Editing a nanobody against a polymorphic toxin type 15 domain-containing protein

The target, a polymorphic toxin type 15 domain-containing protein from Bacillota, or possibly one domain of it: MRSLQVDTEKLGNLISKFERKVDEVSKGTGEVKHLDDIPRIKEIEVKFNYKTKFDSEEFARQLKDQEKGMNELTVHEYWENRNRFIDKGRAIEGNAYQQAARERALRDKIDELFEQGLTLKEAKTQANEWMKTQAALHNPDQVAGGRPEIIGGMGDKRVNFSIGSQWRTRIKIVDKQIEEIAKNMTSEQLKNTYLNVKLTH

The starting nanobody: QVQLVESGGGLVQAGGSLRLSCAASRSTSRFYMVGWYRQAPGKQRELVADIWFFGSTNYADSVKGRFTIARDNAKNTAYLQMNSLKPEDTAVYYCNALISSSGPEELWGQGTQVTVSS

A model of the two together, with the target as the first chain:
């Protein structure tokens, strides 16, 4: 008979990786209570332009992923990442993280196609063609406060470019609104209060 | 250790002008916010003006239209241009900043006397 015991230390360690969550694990039946109580700034809406040439589900998915990534930043982290980007531009080590993610995604795609019944040659050919349409996604884009080491997976390259180019004019709106909110915050609040952006189209 | 370096105070006739400067002592620290408070004898310290990294400003009602705050990010310096000075502007002016370091850190300058004679 195989054990089905959940390792509470691993669950606790997983929770601590997010750094912002209160450990809710208790002996077997704890509730996740802390995510809904995390302090957030008032909502900031950013509207993007969807183009009909794109798959609408893919466009919405990439926006939602960037929204989630931004909302995992505190005001202080957003400022630090924005200041770094303005001062130094795109971080070079981001390229290496993206390349590693692409290589992993290619291997996984080959395995997936092989398991579906393709020959290894066919699987490699189709996986490489698929990869030509893909970008490794920063979530959010580094221009919008994304960290170079955080890759959220693969996504349609043209959609990623469209969203990225639209950030150039929209990021100024986010910066301004966050500053107006920050004027009434203490140093402690800046470190512990999260963004609350809503990316719409 | 970052310090604020202040300059520009002194004695001036009513109606005159002064320009205060405040610089961070290290070029690698950036102002999230920088500004001035002032304190006259027997009064509490009050905000005069501040400017934030992305350009937002605040001014006390008593100085609006006469004082202008600006920043030079390349020099990591803020300036307070004080025009049409009045005797009631006489005070010690303190640079105050919220700077980037290992987290947001608040700093105060040592203060600069501004005296406006009638």

The site is a helical surface formed by target residues 76 to 87 and 175 to 191. Numbering is sequential along each chain and follows no antibody scheme. All structures and outcomes here come from computation, not experiment.

At the start, the binder's CDR1 places Arg30 in a salt bridge with target Asp87, and Tyr32 against target His76 and Trp79. In CDR2, Trp52, Phe53 and Phe54 lie across the helices, and the backbone of residues 53 to 56 hydrogen-bonds to target Glu179. CDR3 rests Pro104 near target His76 and Lys191.

The first round puts tyrosine in place of the binder's Phe53 and leucine in place of Phe54, and the variant is predicted to bind far less strongly. Phe53 normally lies against target Asn83 and Ile86, and Phe54 against Ile86, Asp175 and Glu179. The variant has no reliable pose, so we cannot see which edit is responsible.

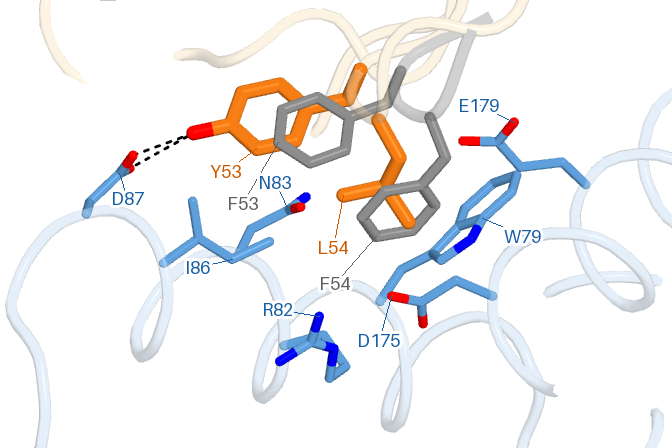
Tyrosine for Phe53 and leucine for Phe54 near target Asn83, Ile86 and Glu179, with old side chains gray, new ones orange and target residues blue. Only one of the repeated predictions is pictured each time, with dashes for its possible hydrogen bonds; the discussion ignores those that don't recur across predictions.

Round two combines leucine in place of Phe54 with aspartate in place of Gly55. Affinity is estimated to be lower than that of the running best, still the starting design. Both original residues offer their backbone to target Glu179, an awkward neighbor for another carboxylate, but the pose is too uncertain to blame charge.

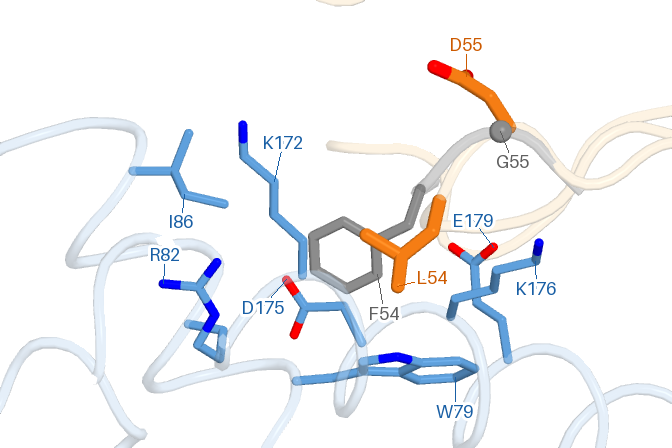
Leucine for Phe54 and aspartate for Gly55, laid onto the earlier pose near target Asp175, Lys176 and Glu179.

With methionine in place of Phe53 and glycine in place of Ser101, round three has higher predicted affinity than the running best. Met53 gives up target Ile86 for Trp79, keeping Asn83 and the backbone bond to Glu179; its flexible thioether may suit the indole. Where Ser101 only grazed target Glu80, Gly101 makes a backbone hydrogen bond to His76. Either edit could supply the gain, and both are carried forward.

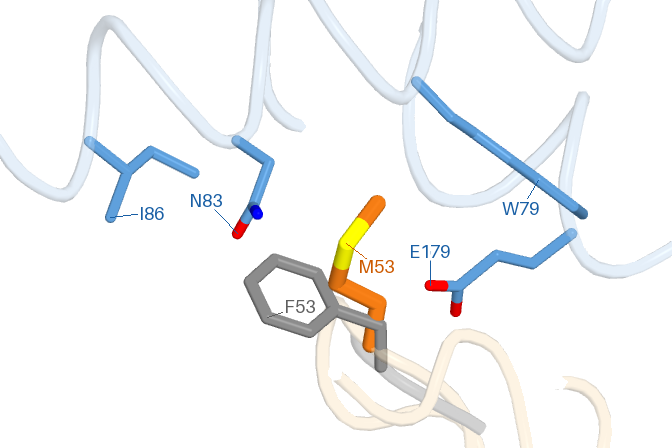
Methionine for Phe53, with target Trp79, Asn83, Ile86 and Glu179.

Round four puts serine in place of both Leu98 and Gly103 in CDR3, and the variant is expected to bind much less strongly. Leu98 gave target Leu190 a hydrophobic partner, whereas Ser98 merely brushes Ser187. Position 103 goes from marginal contact to nothing steady. The binder shifts, pulling its Trp52 off target Trp79 and Ala182. Losing the leucine is a plausible cause, though it is not tested alone.

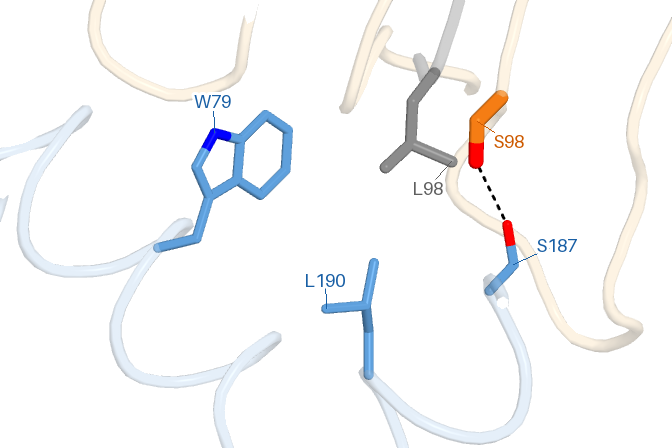
Serine for Leu98, with target Trp79, Ser187 and Leu190.

Round five tries threonine in place of Ser56, and estimated affinity rises above that of the running best. Both residues pack against target Glu179 and hydrogen-bond to it through backbone and side chain, so the contacts do not explain the gain. Perhaps the branched side chain holds its hydroxyl more steadily. Thr56 joins Met53 and Gly101 in the running best.

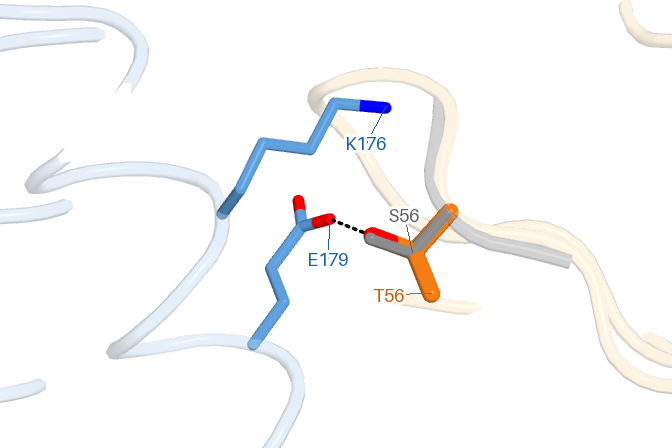
Threonine for Ser56, with target Lys176 and Glu179.

For round six, glutamine in place of Trp52 and phenylalanine in place of Gly103, predicted affinity is far lower. The binder's indole spanned target Trp79, Glu179, Ala182 and Lys183; glutamine holds only Glu179, and Phe103 finds no steady partner. The pose moves, and binder Arg30 loses its salt bridge. A slim polar side chain probably cannot cover that patch, although bulk at 103 may also interfere.

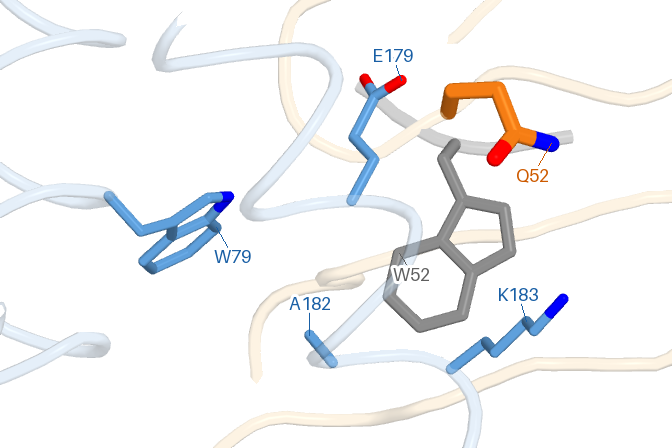
Glutamine for Trp52, with target Trp79, Glu179, Ala182 and Lys183.

Round seven puts leucine in place of both Tyr32 and Phe54, and the variant is predicted to bind far less strongly. In the running best, Tyr32 packs against target His76 and Trp79 and hydrogen-bonds to Glu80, while Phe54 now also reaches Arg82. Leucine offers neither a flat face nor a hydroxyl, and no dependable pose emerges.

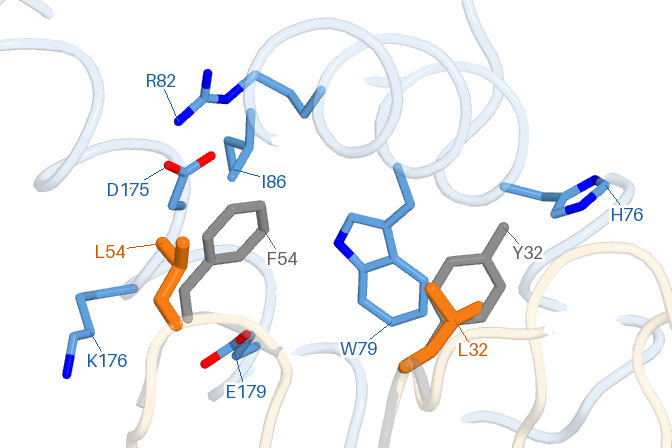
Leucines for Tyr32 and Phe54, laid onto the earlier pose near target His76, Trp79, Ile86 and Glu179.

In round eight, glutamine in place of Arg30 and alanine in place of Gly55 give an estimated affinity below that of the running best. Arg30 lay along target Asn83 and paired with Asp87; neutral Gln30 hardly reaches Asn83. Position 55 touches the target only lightly before and after. The missing salt bridge is the likelier explanation, though alanine could also strain the CDR2 turn.

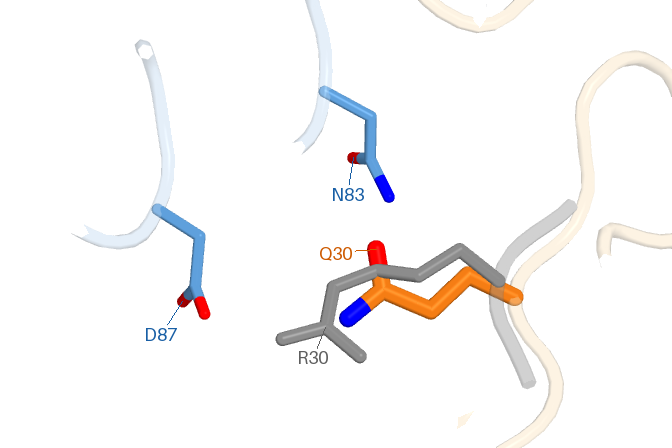
Glutamine for Arg30, with target Asn83 and Asp87.

Round nine, methionine in place of Tyr32 and asparagine in place of Phe54, has much lower predicted affinity. The model cannot place this binder with confidence. Methionine lacks the hydroxyl that reached target Glu80, and asparagine seems a poor partner for target Ile86, but the two effects cannot be separated.

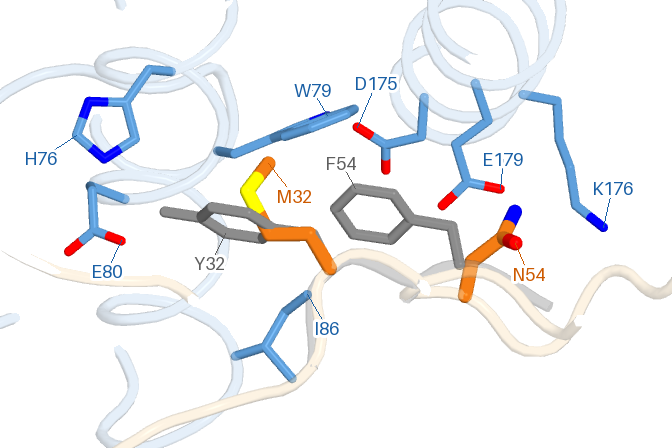
Methionine for Tyr32 and asparagine for Phe54, laid onto the earlier pose near target Trp79, Glu80, Ile86 and Glu179.

Round ten puts tyrosine in place of Trp52, and the variant is predicted to bind about as strongly as the running best. Tyrosine covers the same target residues, Trp79, Glu179, Ala182 and Lys183, while neighboring binder residues gain and lose some packing. An aromatic face seems to matter here more than the indole itself. The running best keeps Trp52.

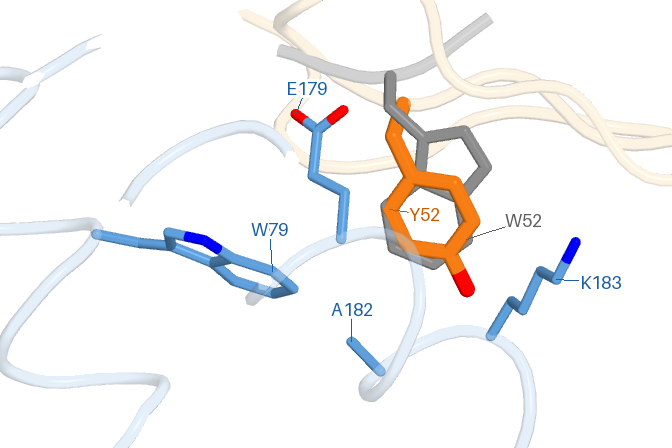
Tyrosine for Trp52, with target Trp79, Glu179, Ala182 and Lys183.

Round eleven tries threonine in place of Met53, and estimated affinity falls far below that of the running best. The backbone bond to target Glu179 survives, but the side chain no longer packs against Trp79 or Asn83, and binder Gly101 loses its bond to target His76. Phenylalanine and methionine both reach Asn83, so threonine is probably too short.

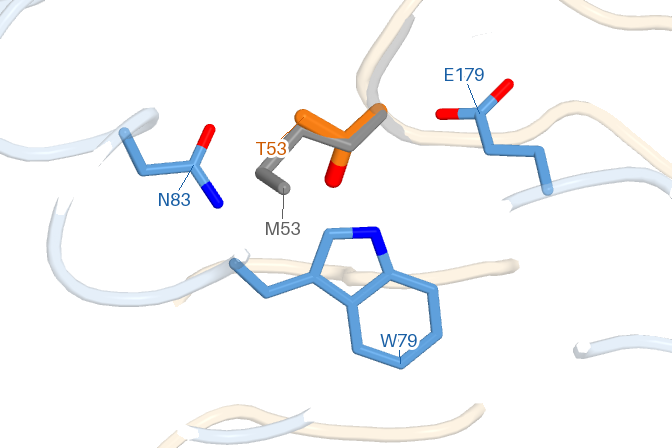
Threonine for Met53, with target Trp79, Asn83 and Glu179.

With isoleucine in place of Arg30 and serine in place of Thr56, round twelve has lower predicted affinity. Ile30 still packs against target Asn83 but cannot pair with Asp87. Ser56 keeps the contacts with target Glu179, while binder Met53 loses Asn83 and Gly101 loses Glu80. Since round five already favors threonine, the drop cannot be assigned to the salt bridge alone.

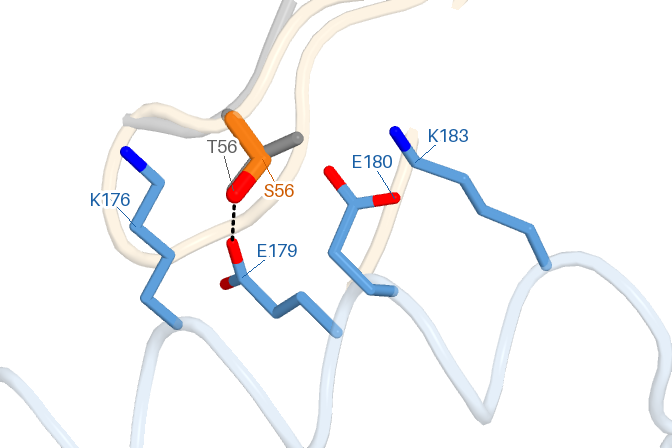
Serine for Thr56, with target Lys176, Glu179, Glu180 and Lys183.

Round thirteen puts leucine in place of Phe54 on its own, and the variant is expected to bind far less strongly. The ring lay among target Arg82, Ile86, Asp175 and Glu179, and without it there is no trustworthy pose. Hydrophobicity alone appears insufficient; the site probably needs the ring's breadth. This edit could account for the earlier losses that included it, which leaves its companion edits unjudged.

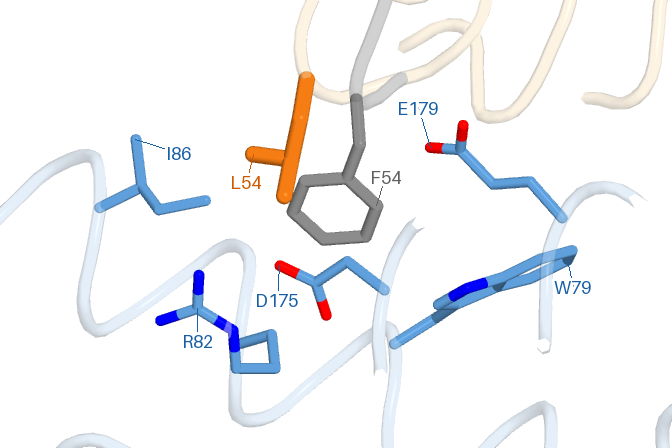
Leucine for Phe54, with target Arg82, Ile86, Asp175 and Glu179.

Round fourteen pairs phenylalanine in place of Tyr32 with leucine in place of Gly103, and affinity is estimated to be far lower than that of the running best. Phe32 stays against target His76 and Trp79 and touches Glu80, but cannot hydrogen-bond to it. Leu103 only skims target His76 and Lys191, so its bulk buys little contact.

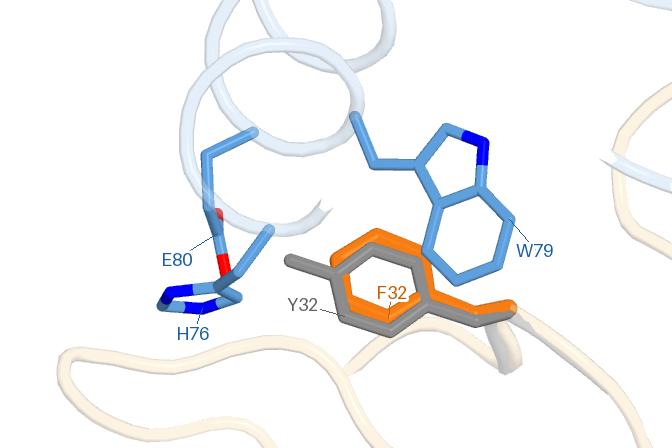
Phenylalanine for Tyr32, with target His76, Trp79 and Glu80.

For round fifteen, phenylalanine in place of Tyr32 alone, predicted affinity is lower. The ring now packs against target Trp79, Glu80 and Asn83, leaving His76. The hydrogen bond to Glu80 is gone, as is binder Gly101's bond to His76. The hydroxyl therefore seems useful, and the larger loss in round fourteen suggests that Leu103 carries a cost of its own.

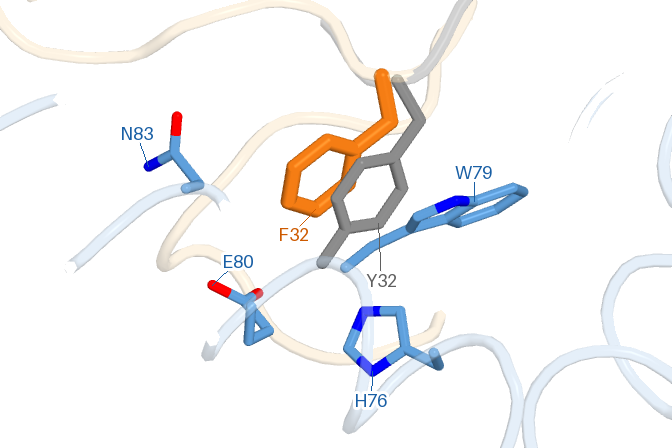
Phenylalanine for Tyr32, with target His76, Trp79, Glu80 and Asn83.

Round sixteen puts arginine in place of Tyr32 and alanine in place of Phe54, and the variant is predicted to bind much less strongly. Arginine might in principle pair with target Glu80, but no convincing pose appears. Alanine removes the ring that even leucine could not replace, so we learn little about the arginine.

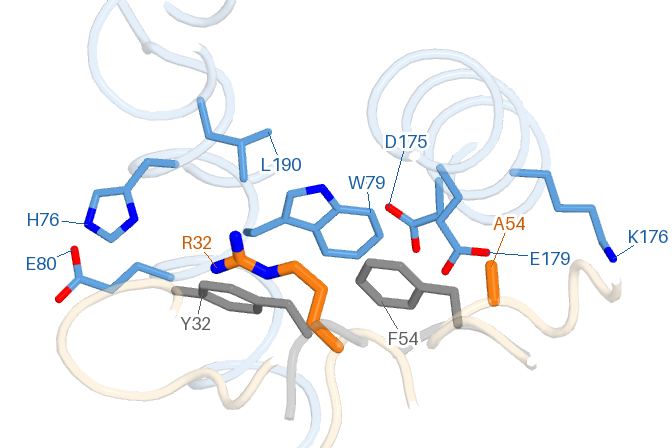
Arginine for Tyr32 and alanine for Phe54, laid out near target His76, Trp79, Glu80 and Glu179.

In round seventeen, arginine in place of Trp52 and leucine in place of Phe54 give an estimated affinity far below that of the running best. Both rings that packed against target Glu179 are gone, and the pose is again unresolved. Leu54 alone is enough for such a loss, so the effect of Arg52 stays unknown.

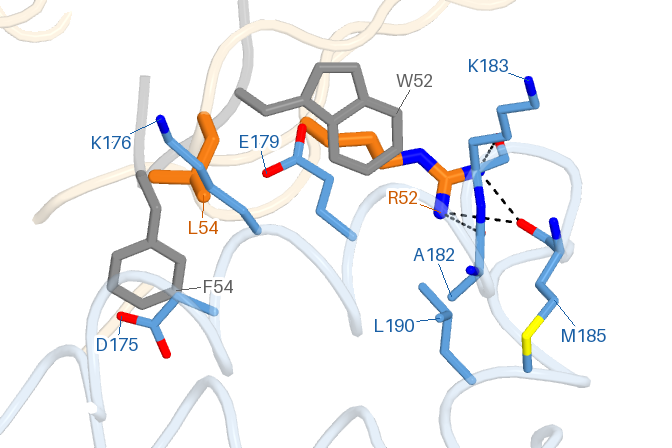
Arginine for Trp52 and leucine for Phe54, with target Asp175, Glu179, Ala182 and Lys183.

Round eighteen, tryptophan in place of Tyr32 and lysine in place of Gly101, has far lower predicted affinity. Trp32 packs against target His76, Trp79 and Glu80 without tyrosine's hydrogen bond. Gly101 had bonded through its backbone to His76 and Glu80, whereas Lys101 makes no lasting contact, and the binder shifts. Either larger side chain could be crowding this corner.

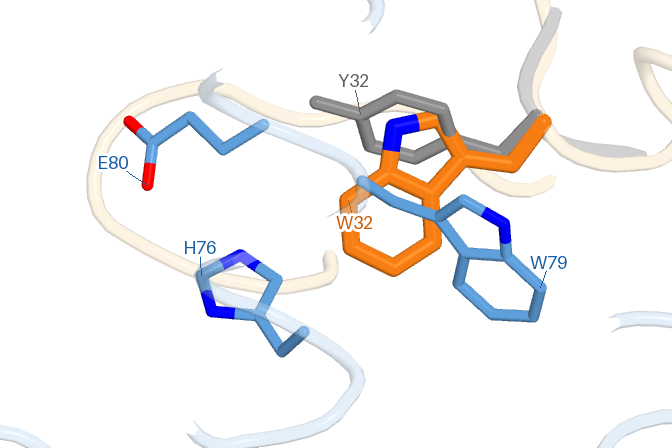
Tryptophan for Tyr32 beside target His76, Trp79 and Glu80, with the old binder laid onto the new pose.

The best design overall is the one from round five, carrying Met53, Thr56 and Gly101. It is predicted to bind far more strongly than the starting nanobody, with moderate confidence in the modelled interface.

Its sequence: QVQLVESGGGLVQAGGSLRLSCAASRSTSRFYMVGWYRQAPGKQRELVADIWMFGTTNYADSVKGRFTIARDNAKNTAYLQMNSLKPEDTAVYYCNALISGSGPEELWGQGTQVTVSS

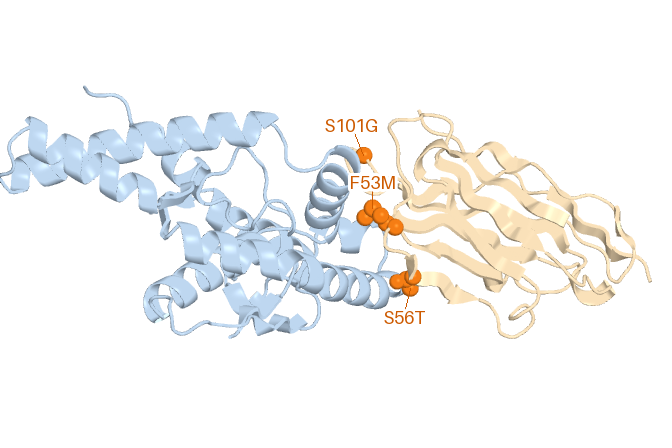
The final complex, with the target pale blue, the binder pale orange and side chains that differ from the start as orange spheres.

For this target, the predictions favor broad side chains laid across the helices, with CDR2 hydrogen-bonded around target Glu179. The binder's position 54 wants phenylalanine against target Arg82 and Ile86. Position 52 wants an aromatic ring, tryptophan or tyrosine, over target Trp79, Ala182 and Lys183. Position 53 needs methionine's kind of reach toward target Trp79 and Asn83, and 56 does better with threonine than serine. In CDR1, tyrosine at 32 supplies both a ring and a hydroxyl for target Glu80.

On evidence from paired edits only, the predictions also favor arginine at 30 opposite target Asp87, leucine at 98, and glycine at 101 and 103. They argue against shortening 53, removing the rings at 52 or 54, dropping the hydroxyl at 32, or adding bulk where CDR3 passes target His76.